The starting design was a nanobody directed at HPr, a phosphocarrier protein from Mycoplasmataceae. No binder described here was ever made or assayed, so all structures and binding effects are predictions.

Target sequence: MKKINVTIIDPVGLHARPASVVVQAANEFESDITIKNGSHEGNLKSIMNVMAMQISEGTNIDIIANGSDEEKAIEKLNEVLKTNKLI

Starting nanobody, numbered sequentially rather than by an antibody scheme: QVQLVESGGGLVQAGGSLRLSCAASGRTSKIHAMGWFRQAPGKEREFVAAIIWRSGSTYYADSVKGRFTISRDNAKNTVYLQMNSLKPEDTAVYYCAALMAPGLDVTDVEFYLYWGQGTQVTVSS

Predicted structure:
């Protein structure tokens, strides 16, 4: 199990376009990948789940990967978040 | 993590046919959909056809319905575009693209993350 904690800095939050990039990156890995926002959590591989969480600017989130490629998954997701200026 | 290589482009007379191929390599087991897009000079890249990898469901732009057929060969990780009854307005660079997650609009160019280099199709009158 590998985990990162990050804060969303995009003024609109985790909206459809950058959400799709993050979700697609997550789908490339075998690991189960969870996004957690306080008491709300769900599958980061599901665009519908991520959009439903309504993650806004300043939201602190955990991203948790559990599986055979969990380290690579976390590394890639951190890179994608930074590249898209979401963190 | 996914590389795409198109082939099969060329020069053809109006009314003729061409078959494009797109070979995928890398993490191909994670591909959700494959699409063909095209770009004519001075125009934006536009949707042509898409196929959902596992189900085989297909989608076509209105401009190519009945003339173009997208298909796949799962064993070869390859998608094809059979182009029949070609018209001069089909002249463009054709791009293969891959989309890695369910639930996204497979006709929307903005959701495709992986792209081939393109192959030129020229249809003479």
């Amino acid at each position: 199990m590998k985990k990162i904690n990050v804060t969303i800095i995009d003024p609109v939050g985790l909206h459809a376009r950058p959400a799709s990039v993050v979700v697609q990156a997550a789908n490339e890995f075998e690991s189960d990948i969870t996004i957690k926002n306080g008491s709300h959590e769900g599958n980061l591989k599901s665009i519908m789940n991520v959009m439903a969480m309504q993650i806004s600017e300043g939201t602190n989130i955990d991203i948790i990967a559990n599986g055979s490629d969990e380290e690579k998954a976390i590394e890639k997701l951190n890179e994608v978040l930074k590249t898209n200026k979401l963190i | 993590q996914v590389q795409l290589v198109e082939s099969g482009g060329g020069l053809v007379q109006a009314g003729g046919s061409l078959r494009l191929s797109c070979a995928a390599s890398g993490r191909t087991s994670k591909i959700h959909a494959m699409g063909w897009f095209r770009q004519a000079p001075g125009k934006e890249r536009e949707f042509v056809a898409a196929i959902i990898w596992r189900s085989g469901s297909t989608y076509y732009a209105d401009s190519v319905k009945g003339r173009f057929t997208i298909s796949r060969d799962n064993a070869k990780n390859t998608v094809y575009l059979q182009m029949n009854s070609l018209k001069p307005e089909d002249t463009a660079v054709y791009y293969c693209a891959a989309l890695m997650a369910p639930g996204l609009d497979v006709t929307d160019v903005e959701f495709y993350l992986y792209w081939g280099q393109g192959t030129q199709v020229t249809v003479s009158s």

The nanobody sat against a mostly helical face of HPr. In CDR3, M100, A101, L104, F111 and L113 gathered around target Q24, while E110 formed a salt bridge with target R17. Target E28 was met by Y114 and M100 of CDR3, R27 and K30 of CDR1, and the framework's Q1. All mutations below are in the nanobody.

## Mutant 1: W53R + L99I

W53, in CDR2, had no stable contact with HPr, and L99, in CDR3, only grazed target Q24. The mutant was a better predicted binder, and both mutations were kept. R53 and I99 were just as uninvolved. Elsewhere, the binder's R27 gained packing against target F29 and E110 lost a backbone hydrogen bond to target R17, which leaves the improvement without a clear explanation.

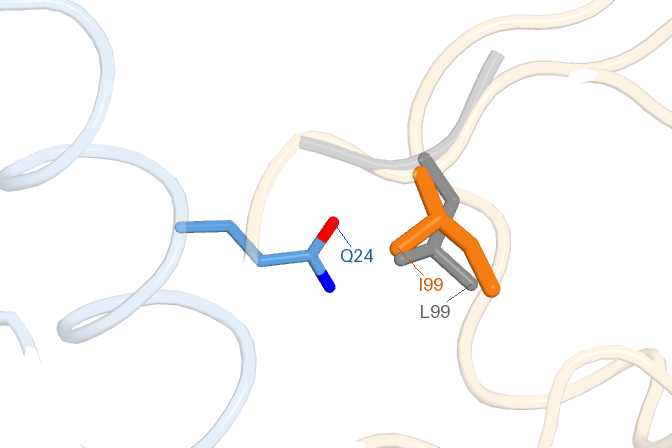
L99I beside target Q24, with the old side chain in gray, the new one in orange and target residues in blue. The close-ups each come from a single predicted structure, whose polar contacts are dashed; the text follows the consensus of the predictions, so the two can differ.

## Mutant 2: L104F + L113N

Both CDR3 leucines lay against the target, L104 on S20, Q24 and I47, and L113 on V21 and Q24. Predicted affinity was far lower than for the best design so far, and no reliable pose emerged. Phenylalanine may have crowded one patch, or polar asparagine may have covered the other poorly.

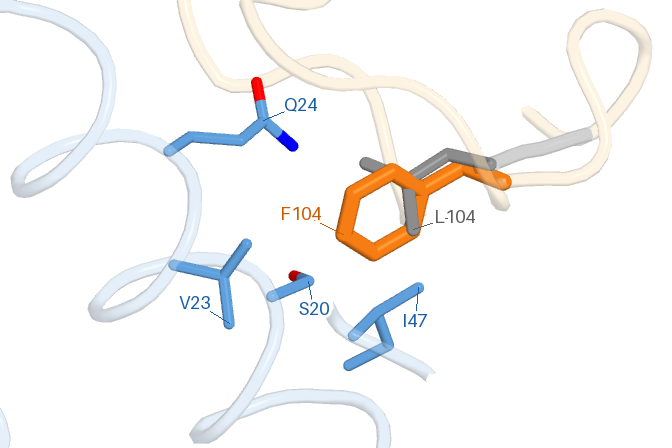
L104F with target S20, V23, Q24 and I47.

## Mutant 3: K30N + P102V

K30 packed against target E28 and formed a salt bridge with target E30, while P102, in CDR3, brushed target N27 and I47. Predicted binding was reduced. N30 turned to target N27, packing there and hydrogen bonding to its backbone, and V102 only skimmed I47. The missing charge pair is a plausible cause, though the binder's A101 and Q1 also lost contacts.

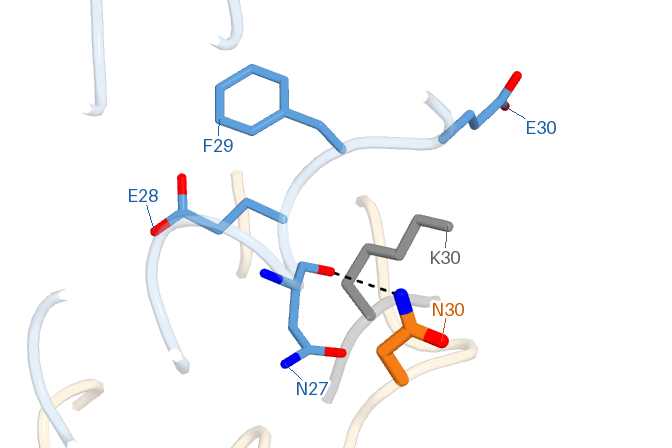
K30N with target N27, E28, F29 and E30.

## Mutant 4: K30R + L104T

K30 paired with target E30, and L104 covered target S20, Q24 and I47. The combination was computed to be very unfavorable, and the binder's placement became uncertain. Since arginine retains the positive charge, the smaller, more polar threonine is the likelier culprit, though it was not tried alone.

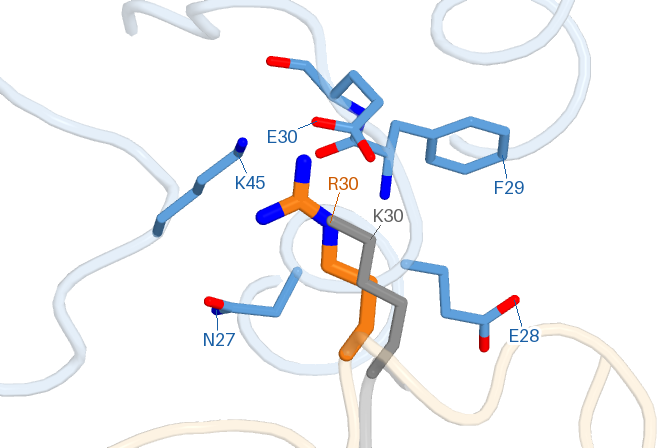
K30R with target N27, E28, F29, E30 and K45.

## Mutant 5: R27M + M100H

R27 hydrogen bonded to the backbone of target E28 and rested on F29. M100 lay across target Q24 and E28, its backbone hydrogen bonded to Q24. This mutant was far inferior by the score and had no trustworthy pose. Methionine cannot offer arginine's hydrogen bond, and a rigid histidine ring may fit badly where a flexible chain had been.

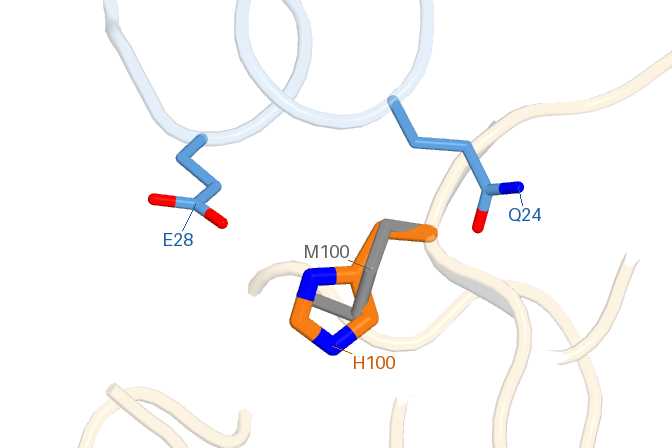
M100H with target Q24 and E28.

## Mutant 6: L113W + Y114I

At the end of CDR3, L113 touched target V21 and Q24, and Y114 both packed against and hydrogen bonded to target E28. Predicted binding fell sharply, with no dependable model of the complex. Tryptophan may be too large here, and isoleucine lacks tyrosine's ring and hydroxyl.

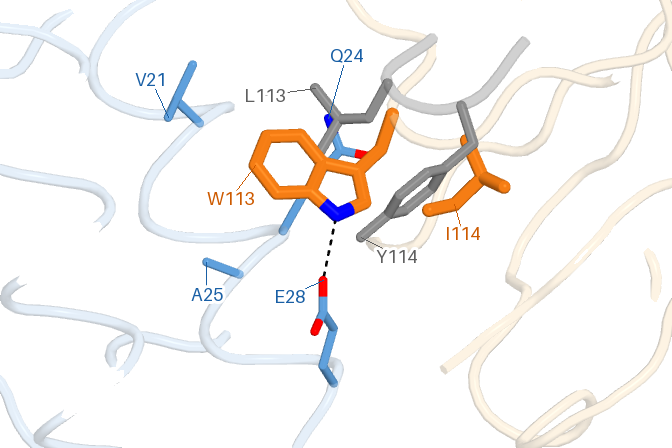
L113W + Y114I with target V21, Q24, A25 and E28.

## Mutant 7: R27G + Y114L

R27 and Y114 each hydrogen bonded to target E28, and R27 also leaned on target F29. The result was a much poorer predicted binder. Neither G27 nor L114 held a lasting contact, and the binder's Q1 lost its backbone hydrogen bond to E28. Removing several partners of that glutamate at once probably loosened this end of the interface.

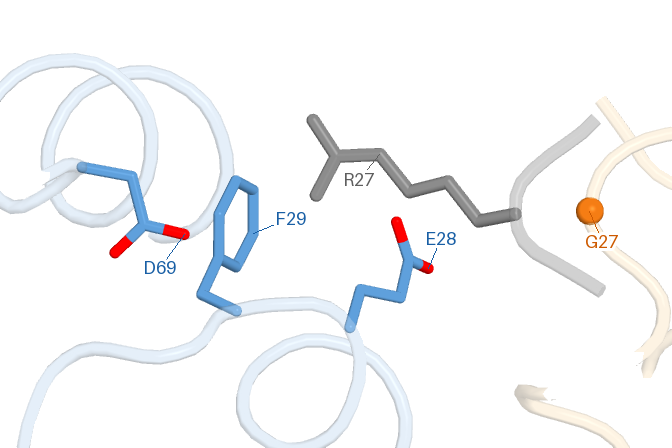
R27G with target E28, F29 and D69.

## Mutant 8: A101N + L113H

In CDR3, A101 sat against target Q24 and N27, and L113 against target V21 and Q24. Predicted affinity was much lower, and the pose could not be established. Both replacements put polar groups where nonpolar ones had packed, perhaps disturbing the fit around Q24.

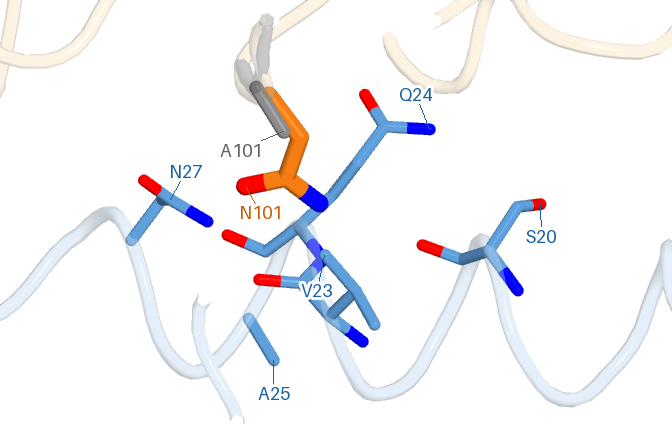
A101N, with the variant overlaid on the earlier design's pose, near target S20, V23, Q24, A25 and N27.

## Mutant 9: P102E + G103D

These CDR3 neighbors made only glancing contacts, P102 with target N27 and I47, and G103 with I47. Predicted binding improved, and this became the best design so far. D103 now packed against target M48, while E102 stayed marginal. The binder's R27 lost target F29, and A101 lost target N27. The added contact may have helped, as might a change in loop shape from replacing proline and glycine.

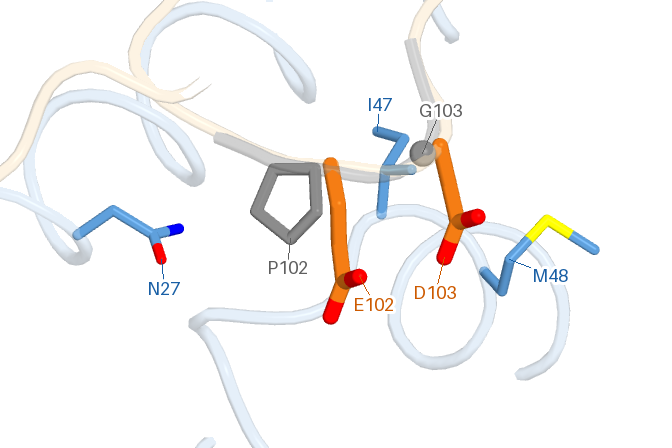
P102E + G103D with target N27, I47 and M48.

## Mutant 10: E102L + Y114F

E102 scarcely reached target I47, whereas Y114 packed on target E28 and hydrogen bonded to it. By the score the mutant was far inferior, and its pose was unreliable. Phenylalanine is tyrosine without the hydroxyl, so losing that bond is an attractive explanation, but E102L could also be responsible.

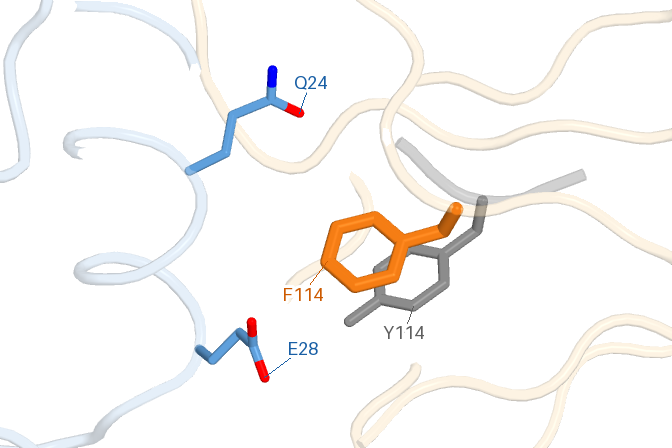
Y114F with target Q24 and E28.

## Mutant 11: D103H + L113T

D103 rested on target M48, and L113 on target Q24. The pair was computed to be unfavorable. H103 and T113 kept those partners, and the binder's R27 regained target F29, so the contacts do not account for the decline. Threonine may simply bury less nonpolar surface than leucine.

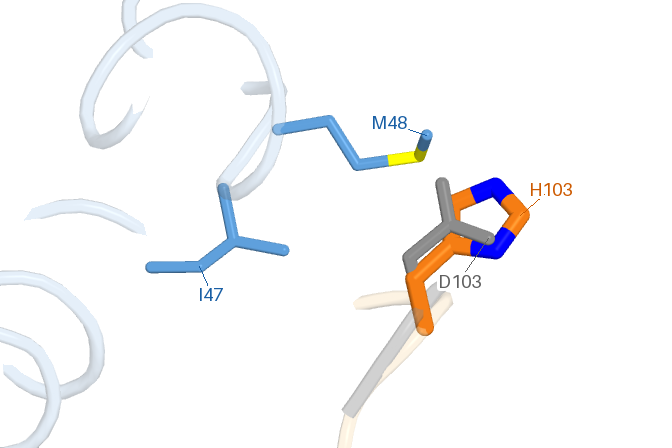
D103H with target I47 and M48.

## Mutant 12: K30T + D103E

K30 touched target E28 and bridged to target E30, while D103 lay against target M48. Predicted affinity was lower. T30 and E103 preserved the packing, but the salt bridge disappeared, as did the backbone hydrogen bond between the binder's Q1 and target E28. As with K30N, the outcome suggests that a positive charge opposite E30 is useful.

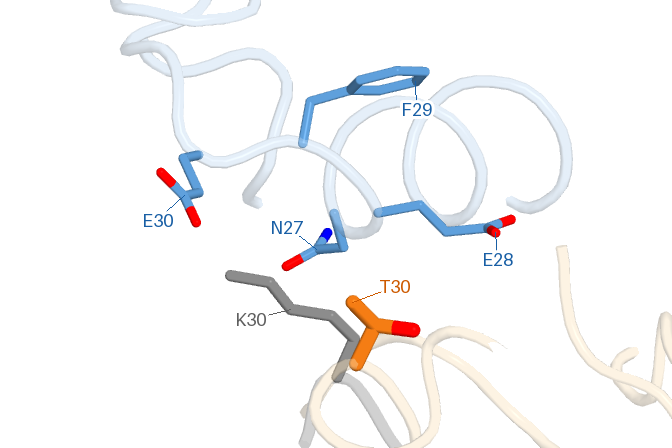
K30T with target N27, E28, F29 and E30.

## Mutant 13: R27K + T28A

In the best design so far, neither R27 nor its CDR1 neighbor T28 had a persistent contact with HPr. The mutant was superior by the score, and both mutations were carried forward. K27 packed against target E28 and hydrogen bonded to its backbone, while A28 stayed uninvolved. Lysine may fit this acidic edge better than arginine, although T28A could have contributed indirectly.

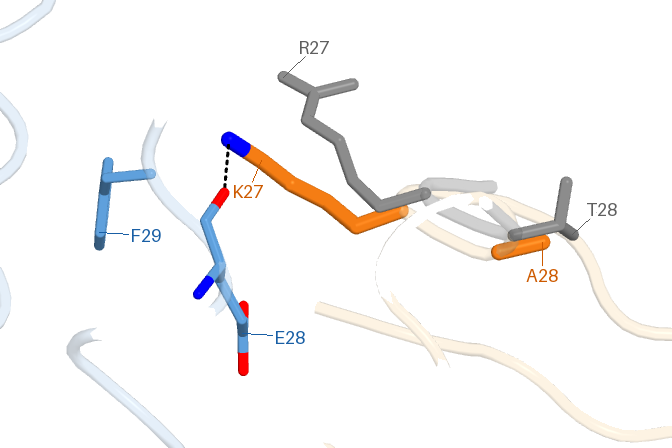
R27K + T28A with target E28 and F29.

## Mutant 14: A101G + Y114W

A101 packed against target Q24, and Y114 was still hydrogen bonded to target E28. This was a poorer predicted binder. G101 only brushed target N27, and W114 spread over Q24 and E28 without the hydrogen bond. The broader ring apparently did not make up for losing that bond and alanine's methyl group.

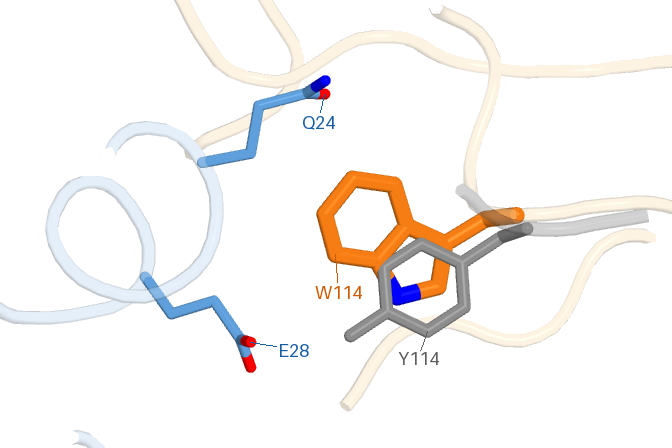
Y114W with target Q24 and E28.

## Mutant 15: A98D + A101S

Of these two CDR3 alanines, A98 grazed target Q24 and A101 packed against it. Predicted binding was greatly reduced. D98 remained peripheral, and S101 made only faint contacts with target V23, Q24, N27 and K45. Weaker packing may be to blame, or the cost of placing a charge at the base of the loop.

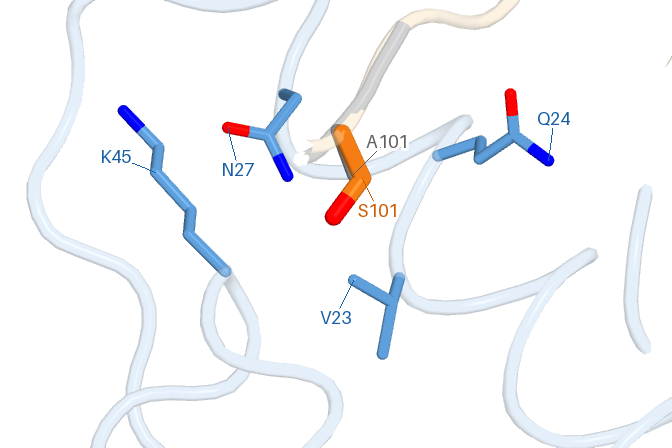
A101S with target V23, Q24, N27 and K45.

## Mutant 16: I99L + M100I

I99 hardly touched target Q24, whereas M100 packed on target Q24 and E28 and made a backbone hydrogen bond to Q24. Predicted affinity dropped a long way. L99, the original residue, was again marginal. I100 kept its hold on Q24 but traded E28 for target N27, and the binder's Y114 also stopped packing on E28. Branched isoleucine may lack the reach of methionine.

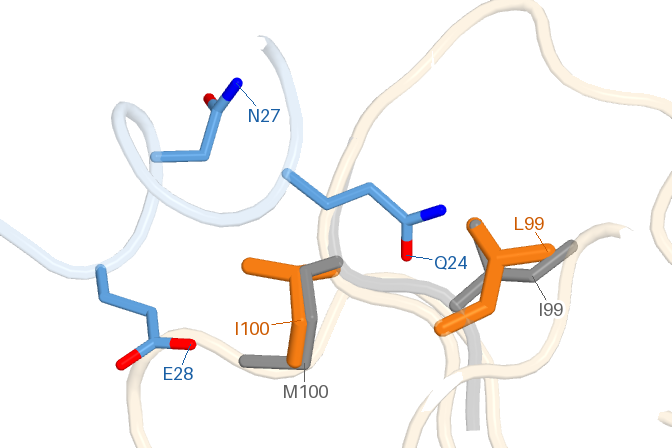
I99L + M100I with target Q24, N27 and E28.

## Mutant 17: D103N + D108N

D103 packed against target M48, and D108, also in CDR3, formed a salt bridge with target R17. Predicted binding was essentially unchanged, and the mutations were not adopted. N103 still reached M48, but both N108 and the binder's E110 lost their hold on R17. Those salt bridges may be worth little, unless D103N offset their loss.

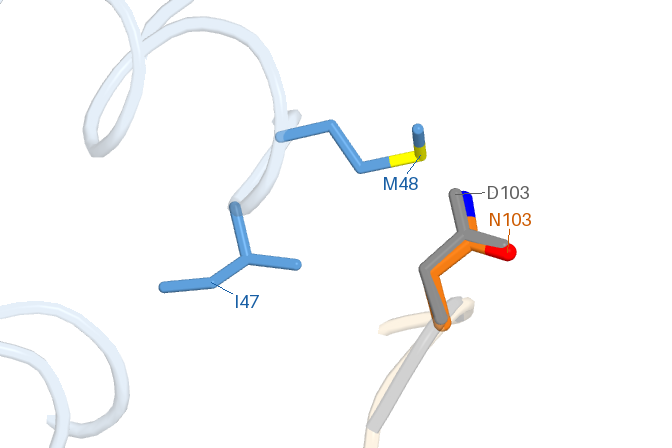
D103N with target I47 and M48.

## Mutant 18: I99K + D103N

I99 made slight contact with target Q24, and D103 lay on target M48. These mutations were computed to be strongly unfavorable, although K99 and N103 showed the same contacts. Since D103N was tolerated in the preceding mutant, suspicion falls on I99K, whose charge might disrupt the packing that supports CDR3.

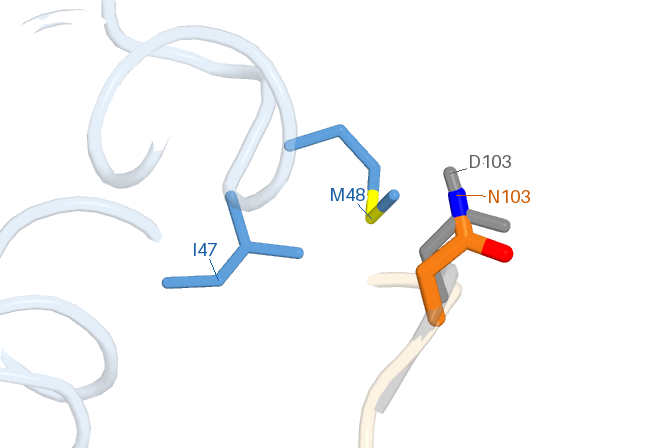
D103N with target I47 and M48.

## What the predictions favor

The best design overall was mutant 13, carrying R27K + T28A + W53R + L99I + P102E + G103D. It was a far better predicted binder than the start, with a confidently modelled interface.

Final sequence: QVQLVESGGGLVQAGGSLRLSCAASGKASKIHAMGWFRQAPGKEREFVAAIIRRSGSTYYADSVKGRFTISRDNAKNTVYLQMNSLKPEDTAVYYCAAIMAEDLDVTDVEFYLYWGQGTQVTVSS

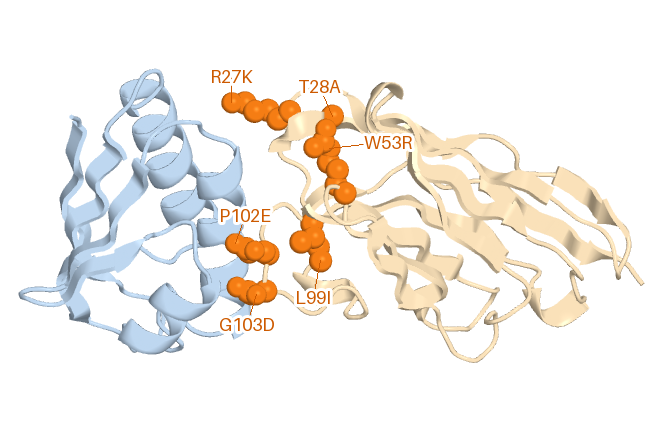
The whole final complex, with the target in pale blue, the binder in pale orange and side chains that differ from the start as orange spheres.

Because mutations came in pairs, preferences at single positions are inferences. Target Q24 and E28 appear to carry the interface. Around Q24, the predictions favor nonpolar binder side chains of the right size: methionine at 100, alanine at 101 and leucines at 104 and 113, alongside F111, which was never varied. At target E28 and E30, they favor a hydrogen-bonding tyrosine at 114 and lysines at 27 and 30. Aspartate, or perhaps asparagine, at 103 extends the contact to target M48, while salt bridges to target R17 seem less important.

The predictions argue against polar or bulkier replacements in the cluster around Q24, charges at binder positions 98 and 99, and giving up either the tyrosine's hydrogen bond or the salt bridge to target E30.